The target is a DUF3574 domain-containing protein from Blastocatellia.

Target sequence: MRNNLLRTTILIATAVSILSIEAFASPGPTLQARSTSALERFLRTELFFGLSKPDGSEVTDEEWIQFLDDVVSPAFPKGYTILLAEGRYQDSSGRTIAEKSRVLVILYPKNKKLESRRKIDMIRAAYIKRFDQEAVIRMDLPGSVDVSFN

Starting minibinder: MDEEEEKEEKKMLKEKGKEIAKEYYGIEDYELDKIEMVEGNDSVLFIFDKKTKNLLAAVFYEKETGELIQYIMPQ

Predicted complex (target, then binder):
């Protein structure tokens, strides 16, 4: 049996020289100083609460404040924003209805998405039951937003 | 459609709701509701005090993990 290692080595050395011509793109030493912003990634949800009740009465300011204290503040103790608003729509007879409303604006960390959205649905369910509402509109803004606290 | 799966899911949530009502509130006079979350196929049970209409608790069922996540409202 002849020593094929020397012959194979010569052929392999020739082939390795050809393969050794391959080049890689490698990242050079780049200064990667990033401005580390104080921005945090948040999600934004808005809930729309109509203040009209089915019996023709309204949710009073006292009832609204009590609902915030009982349900919303325990769910989001770090804070939220309330906007005073008016909703307008046509009923099934084509009559325009104007209704006082409130918009709850909640910013919550992206890494708390599932937990926060569960609490948001608890807030909706609590309002619907307490004030005999058919729905609380929920709007989740798409994507995340940068929030600075400085 | 998964009628049997939905039926078993409702049964499991109702049984958990009964446990919560007894263990945390000692009441028999409660109301159960269910809604689906906007995102995913999670199911939820809400437990209300039937007299006051206060939310007492919520139980979420994560279909993908099989986990029950419960929230008990402060008193």
């Amino acid at each position: 049996m002849r020593n094929n290692l020397l012959r194979t080595t010569i052929l392999i050395a020739t082939a390795v020289s050809i393969l050794s011509i391959e080049a890689f793109a490698s990242p050079g030493p780049t200064l990667q100083a990033r401005s580390t912003s104080a921005l945090e990634r948040f999600l934004r949800t808005e809930l729309f609460f109509g203040l009209s009740k089915p019996d023709g009465s309204e949710v009073t300011d006292e009832e609204w404040i009590q609902f915030l204290d009982d349900v919303v503040s325990p769910a989001f103790p770090k804070g939220y924003t309330i906007l005073l608003a008016e909703g307008r729509y046509q009923d099934s007879s084509g009559r325009t209805i104007a209704e006082k409303s409130r918009v709850l604006v909640i910013l919550y960390p992206k890494n708390k998405k599932l937990e926060s959205r569960r609490k948001i649905d608890m807030i909706r369910a609590a309002y619907i039951k307490r004030f005999d509402q058919e729905a609380v509109i929920r709007m989740d803004l798409p994507g995340s937003v940068d929030v600075s606290f400085n | 459609m998964d009628e049997e799966e939905e039926k078993e899911e409702k049964k499991m949530l109702k049984e958990k709701g009964k446990e919560i009502a007894k263990e945390y509130y000692g009441i028999e006079d409660y109301e159960l509701d269910k809604i689906e979350m906007v995102e995913g196929n999670d199911s939820v049970l809400f437990i209300f005090d039937k007299k006051t209409k206060n939310l007492l608790a919520a139980v979420f069922y994560e279909k993908e993990t099989g986990e029950l996540i419960q929230y008990i409202m402060p008193q």

All structures and outcomes here are computed predictions, and none is a laboratory measurement.

## Trial 1: Positions 55, 60 and 71

The binder receives Leu55→Val + Phe60→Trp + Tyr71→Ile. Leu55 rests on target Met122 and Ala126, while Phe60 and Tyr71 lie against target Arg118 and Met122. With these substitutions applied, predicted binding is greatly reduced, and the starting sequence remains the working design. The variant has no reliable placement. Reshaping so much of the surface around Met122 may spoil the fit, but no single substitution can be blamed.

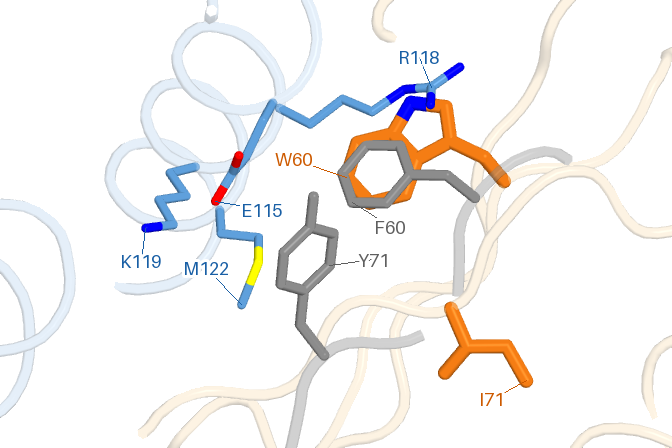
Phe60→Trp and Tyr71→Ile near target Arg118 and Met122, with old side chains gray, new ones orange and target residues blue. These views use one predicted model apiece and draw its polar contacts as dashes; the discussion ignores those that don't recur across predictions.

## Trial 2: Position 71

Tyr71→Phe removes just the hydroxyl from the ring touching target Arg118 and Met122. This sequence is predicted to bind far more loosely and is dropped. Again the binder cannot be placed reliably. A polar tip may suit this spot near arginine, though the contacts do not establish why.

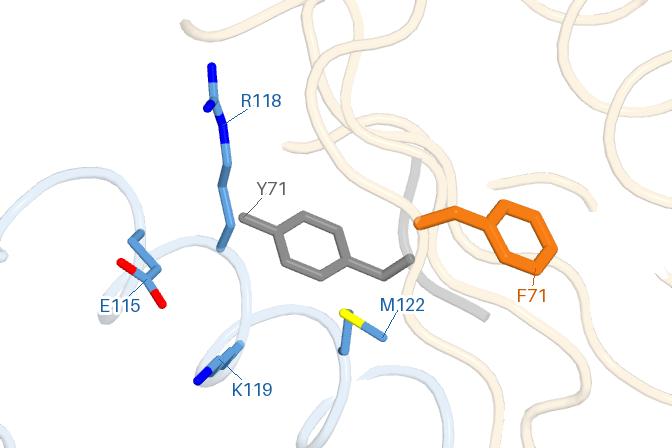
Tyr71→Phe, overlaid on the earlier pose, near target Arg118 and Met122.

## Trial 3: Position 2

Asp2→Ser alters a residue in the binder's helix with no lasting target contact. The variant is expected to roughly match the working design, which stays. The binder moves somewhat, but serine makes no contact either, so this charge appears dispensable.

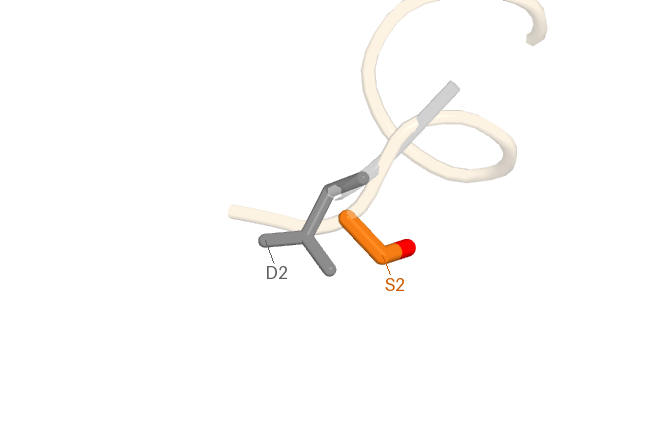
Asp2→Ser, with the old binder overlaid on the new pose and no target residue close by.

## Trial 4: Positions 34 and 42

In Lys34→Phe + Asp42→Glu, the lysine is off the interface and the aspartate forms a salt bridge with target Arg118. There is reason to expect stronger binding, and the pair enters the working design. The binder adopts a different pose, with Glu42 keeping the bridge and Phe34 making no steady contact. Glutamate's longer reach may help, but the two effects cannot be separated.

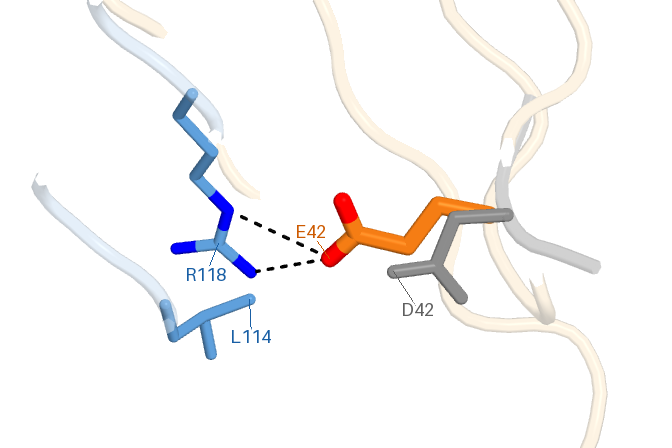
Asp42→Glu near target Leu114 and Arg118, with the old binder overlaid on the new pose.

## Trial 5: Positions 45 and 51

Leu45→Ala + Lys51→Glu changes a strand residue and a loop residue, neither in regular contact with the target. Against the working design, predicted binding is about equivalent, and the pair is not kept. Despite some movement of the binder, both positions stay off the interface, which may explain the tolerance.

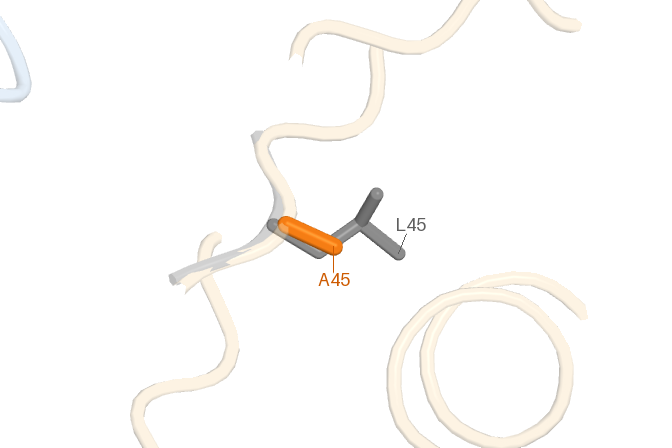
Leu45→Ala, with the old binder overlaid on the new pose and no target residue close by.

## Trial 6: Position 47

Ile47→Leu affects a second-strand residue that does not itself engage the target. With it applied, predicted binding is enhanced, and it is carried forward. Leu47 makes no contact either, but the binder resettles. Its Ile35 leaves target Ala125, Ile128 and Lys129, while its Glu31 and Glu39 regain the starting design's salt bridges to target Lys129 and Arg117, respectively. Glu39 also nears the like-charged target Asp140. The benefit seems indirect, perhaps through how the sheet sits.

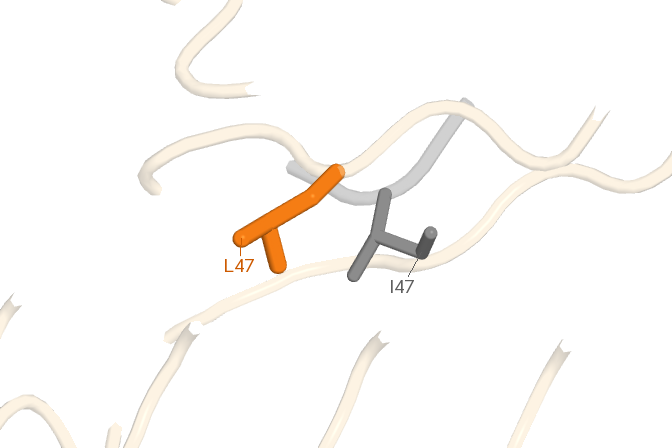
Ile47→Leu, with no target residue close enough to draw.

## Trial 7: Positions 42 and 53

Glu42→Asn + Lys53→Val replaces a salt-bridge partner of target Arg118 and a loop residue leaning on target Lys129. This sequence is predicted to bind far more loosely and is discarded. No dependable pose emerges. Asparagine lacks the charge for the bridge and valine lacks lysine's reach, so either could be responsible.

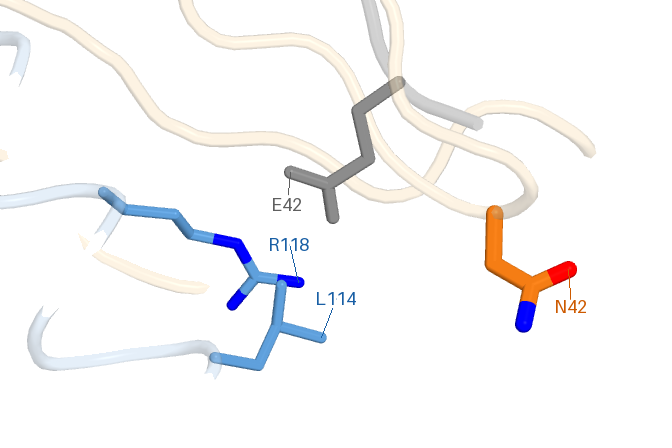
Glu42→Asn, overlaid on the earlier pose, near target Leu114 and Arg118.

## Trial 8: Position 68

Leu68→Phe enlarges a fourth-strand residue with no persistent target contact. The working design is expected to be much the better binder, and it stays. The variant docks differently, although Phe68 remains off the interface. The ring may disturb the binder's own packing, but the contacts offer no explanation.

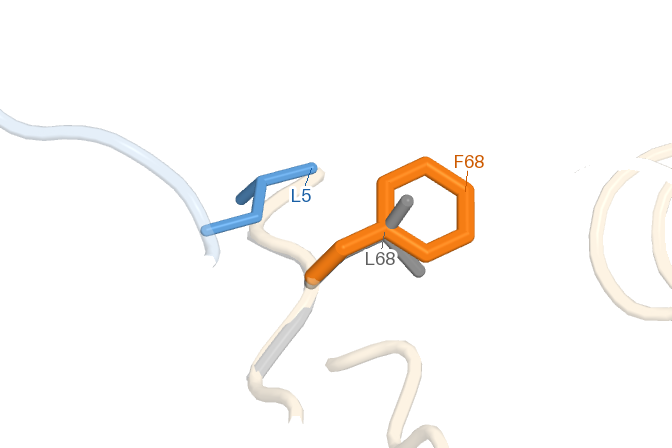
Leu68→Phe near target Leu5, with the old binder overlaid on the new pose.

## Trial 9: Positions 33, 37 and 70

Next comes Asp33→Ala + Met37→Ser + Gln70→Pro. Asp33 pairs with target Lys129, Met37 rests on target Asp121, and Gln70 grazes target Ala13. The prediction points to stronger binding, and all three join the working design. Ala33 and Pro70 make no steady contact, and Ser37 only brushes Asp121. As the binder adjusts, its Val38 meets target Arg138, Phe46 meets target Asp121, and Tyr71 hydrogen-bonds to target Arg118. These gains may outweigh the lost bridge, though no substitution can be credited alone.

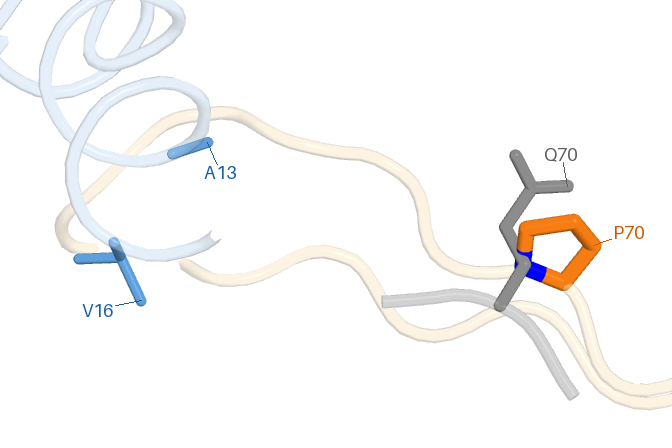
Gln70→Pro near target Ala13 and Val16.

## Trial 10: Positions 39 and 71

Glu39→Asp + Tyr71→Glu shortens the acid bridging target Arg117 and Arg138, and replaces the ring against target Arg118 and Met122. Compared with the working design, predicted binding is weaker, so neither is kept. Asp39 holds Arg117 but loses Arg138, and stays near target Asp140. Glu71 keeps Met122 but loses Arg118. Either loss could matter.

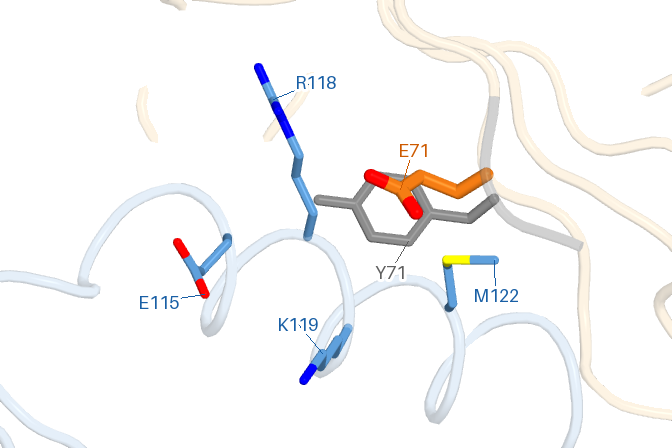
Tyr71→Glu near target Arg118 and Met122.

## Trial 11: Positions 60, 63 and 74

In Phe60→Trp + Lys63→Tyr + Pro74→Val, Phe60 covers target Arg118 and Met122, Lys63 has no target partner, and binder Pro74 touches the target's own Pro74. With these applied, predicted binding is sharply reduced, and the set is dropped. Trp60 keeps its partners, Tyr63 gains none, and Val74 loses the proline contact. Binder Ile69 also leaves Arg118, and binder Glu39 approaches the like-charged target Asp121. Crowding by tryptophan and a less rigid tail are both plausible causes.

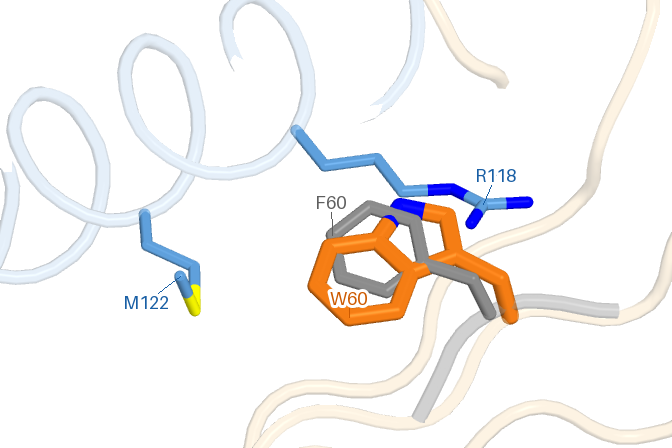
Phe60→Trp near target Arg118 and Met122.

## Trial 12: Position 39

Glu39→Trp removes the acid that pairs with target Arg117 and Arg138 beside target Asp140. This sequence is predicted to bind much more loosely and is set aside. Trp39 lies against Arg138, but the salt bridges vanish, the binder slips, and its Val38 loses Arg138. Attraction to the arginines apparently outweighs repulsion from Asp140.

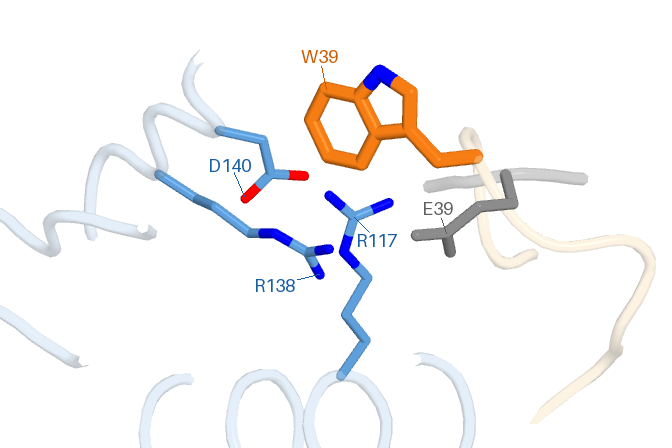
Glu39→Trp near target Arg117, Arg138 and Asp140.

## Trial 13: Positions 5 and 71

Glu5→Lys + Tyr71→Glu combines a helix position off the interface with the tyrosine contacting target Arg118 and Met122. The variant is expected to roughly match the working design, which is retained. Lys5 makes no contact, and Glu71 again keeps only Met122. Tyrosine's hydrogen bond therefore seems dispensable here, and Glu39→Asp becomes the likelier cause of trial 10's decline, unless Lys5 compensates.

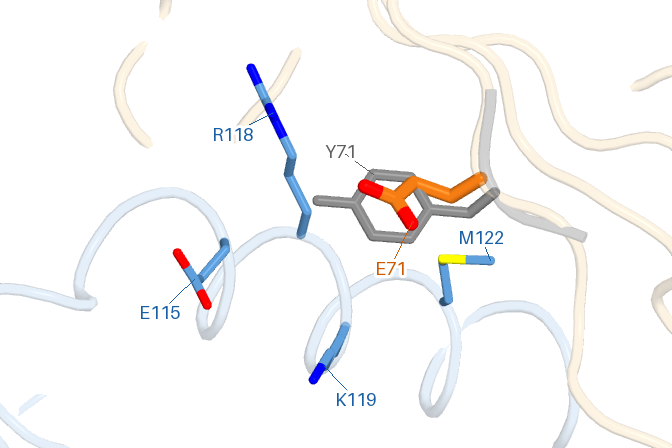
Tyr71→Glu near target Glu115, Arg118, Lys119 and Met122.

## Trial 14: Positions 38 and 60

Val38→Glu + Phe60→Tyr adds polarity where valine touches target Arg138 and phenylalanine touches target Arg118 and Met122. There is reason to expect far weaker binding, and the pair is rejected. Glu38 merely skims target Arg124. Tyr60 keeps its partners and adds a hydrogen bond to the Arg118 backbone, but binder Phe46, Ile69 and Met73 lose target Asp121, Arg118 and Val71, respectively. The new bond apparently cannot repay the packing lost as the binder moves.

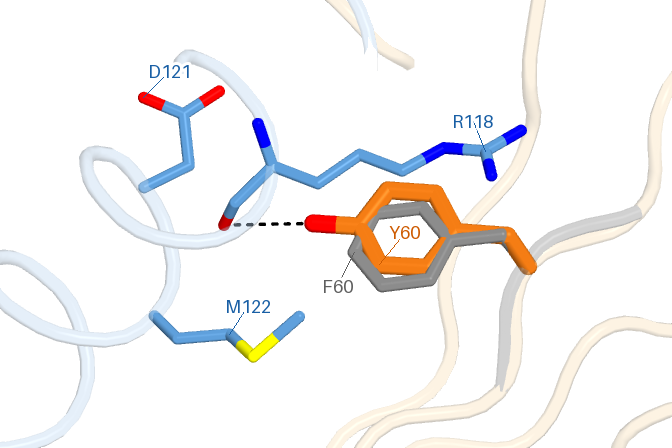
Phe60→Tyr near target Arg118, Asp121 and Met122, with the old binder overlaid on the new pose.

## Trial 15: Positions 61 and 67

Tyr61→Lys + Glu67→Gln alters two strand residues without steady target contacts. Against the working design, predicted binding is far weaker, and both are dropped. Neither new residue engages the target, but the binder moves and its Met73 leaves target Val71. A disturbed sheet is possible, though the contacts explain little.

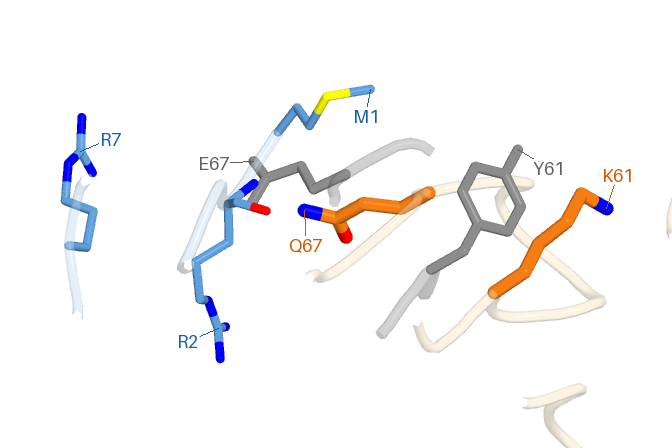
Tyr61→Lys and Glu67→Gln near target Met1, Arg2 and Arg7.

## Trial 16: Position 48

Phe48→Ala removes the ring lying over target Ala125 and Lys129. With it applied, predicted binding is greatly reduced, so Phe48 stays. The variant has no reliable pose. A methyl group probably cannot cover the small alanine and the lysine's hydrocarbon stem as the ring does.

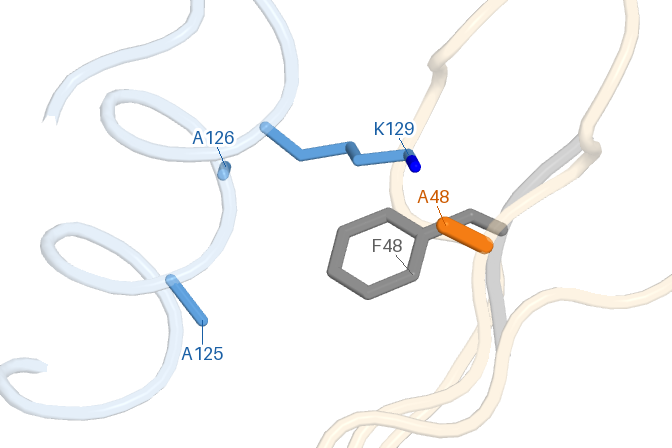
Phe48→Ala near target Ala125, Ala126 and Lys129.

## Trial 17: Position 74

Pro74→Met replaces the binder proline that touches target Pro74. This sequence is predicted to bind far more loosely and is not kept. Met74 loses that contact, and binder Met73 leaves target Val71. Since valine also lost the contact in trial 11, proline's rigid ring may be what positions the tail.

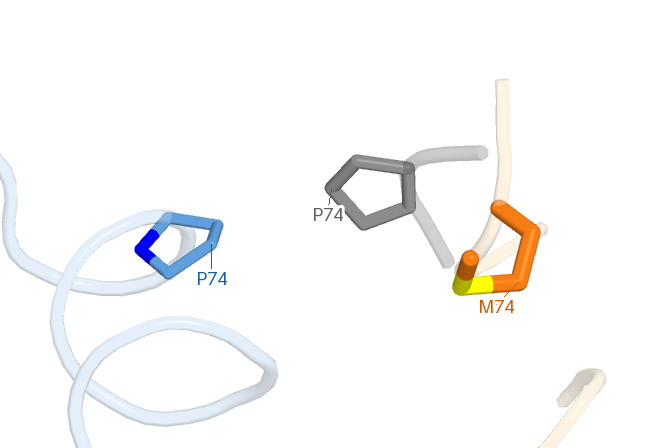
Binder Pro74→Met near target Pro74.

## Trial 18: Positions 63, 64 and 66

Lys63→Tyr + Glu64→Asp + Gly66→Ala changes the turn into the fourth strand, where none of these residues holds the target. The working design is expected to be the better binder, and it stays. The new residues make no contacts, while the binder moves and its Ile69 loses target Arg118. Replacing flexible glycine may strain the turn, but that effect is not isolated.

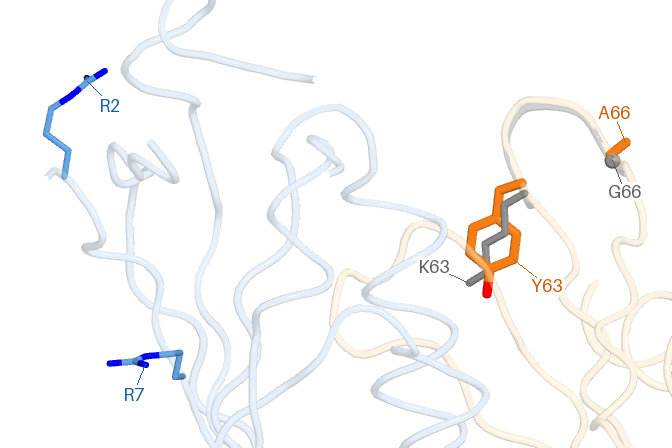
Lys63→Tyr and Gly66→Ala near target Arg2 and Arg7.

## What the target favors

The best design comes from trial 9 and carries Asp33→Ala + Lys34→Phe + Met37→Ser + Asp42→Glu + Ile47→Leu + Gln70→Pro. It is predicted to bind far better than the start, with a confidently modelled interface.

Final sequence: MDEEEEKEEKKMLKEKGKEIAKEYYGIEDYELAFIESVEGNESVLFLFDKKTKNLLAAVFYEKETGELIPYIMPQ

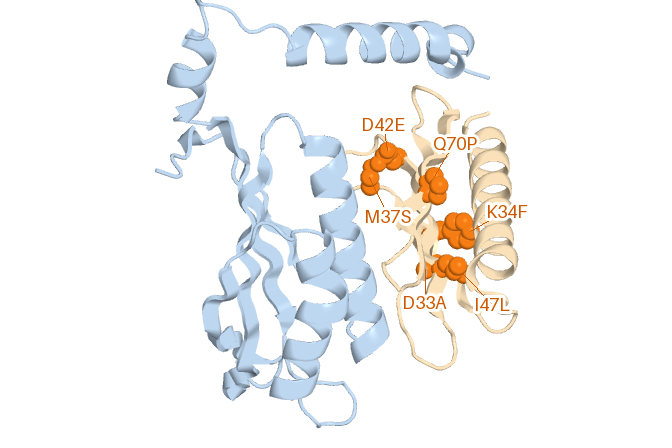
The final complex, with the target pale blue, the binder pale orange and side chains that differ from the start as orange spheres.

The predictions favor a hydrophobic binder face over the target helix carrying Met122, Ala125 and Ala126. Binder Phe46, Phe48, Leu55, Ala58 and Phe60 supply it, with Met73 and Pro74 extending it to target Val71 and Pro74. The ring at 48 and the proline at 74 have the most direct support. Position 71 tolerates glutamate in one later variant, although phenylalanine fares badly in the starting design.

Around that face, the predictions favor acids facing the target's basic residues: binder Glu39 for Arg117 and Arg138, Glu42 and Glu62 for Arg118, and Glu31 for Lys129. Binder Asn54 adds a hydrogen bond to target Arg130.

They argue against removing the charge at binder position 39 and, less firmly because other substitutions came along, against shortening that side chain, neutralizing 42 or enlarging Phe60. Sheet positions off the interface also need care, since leucine is favored at 47 while phenylalanine at 68 is strongly disfavored.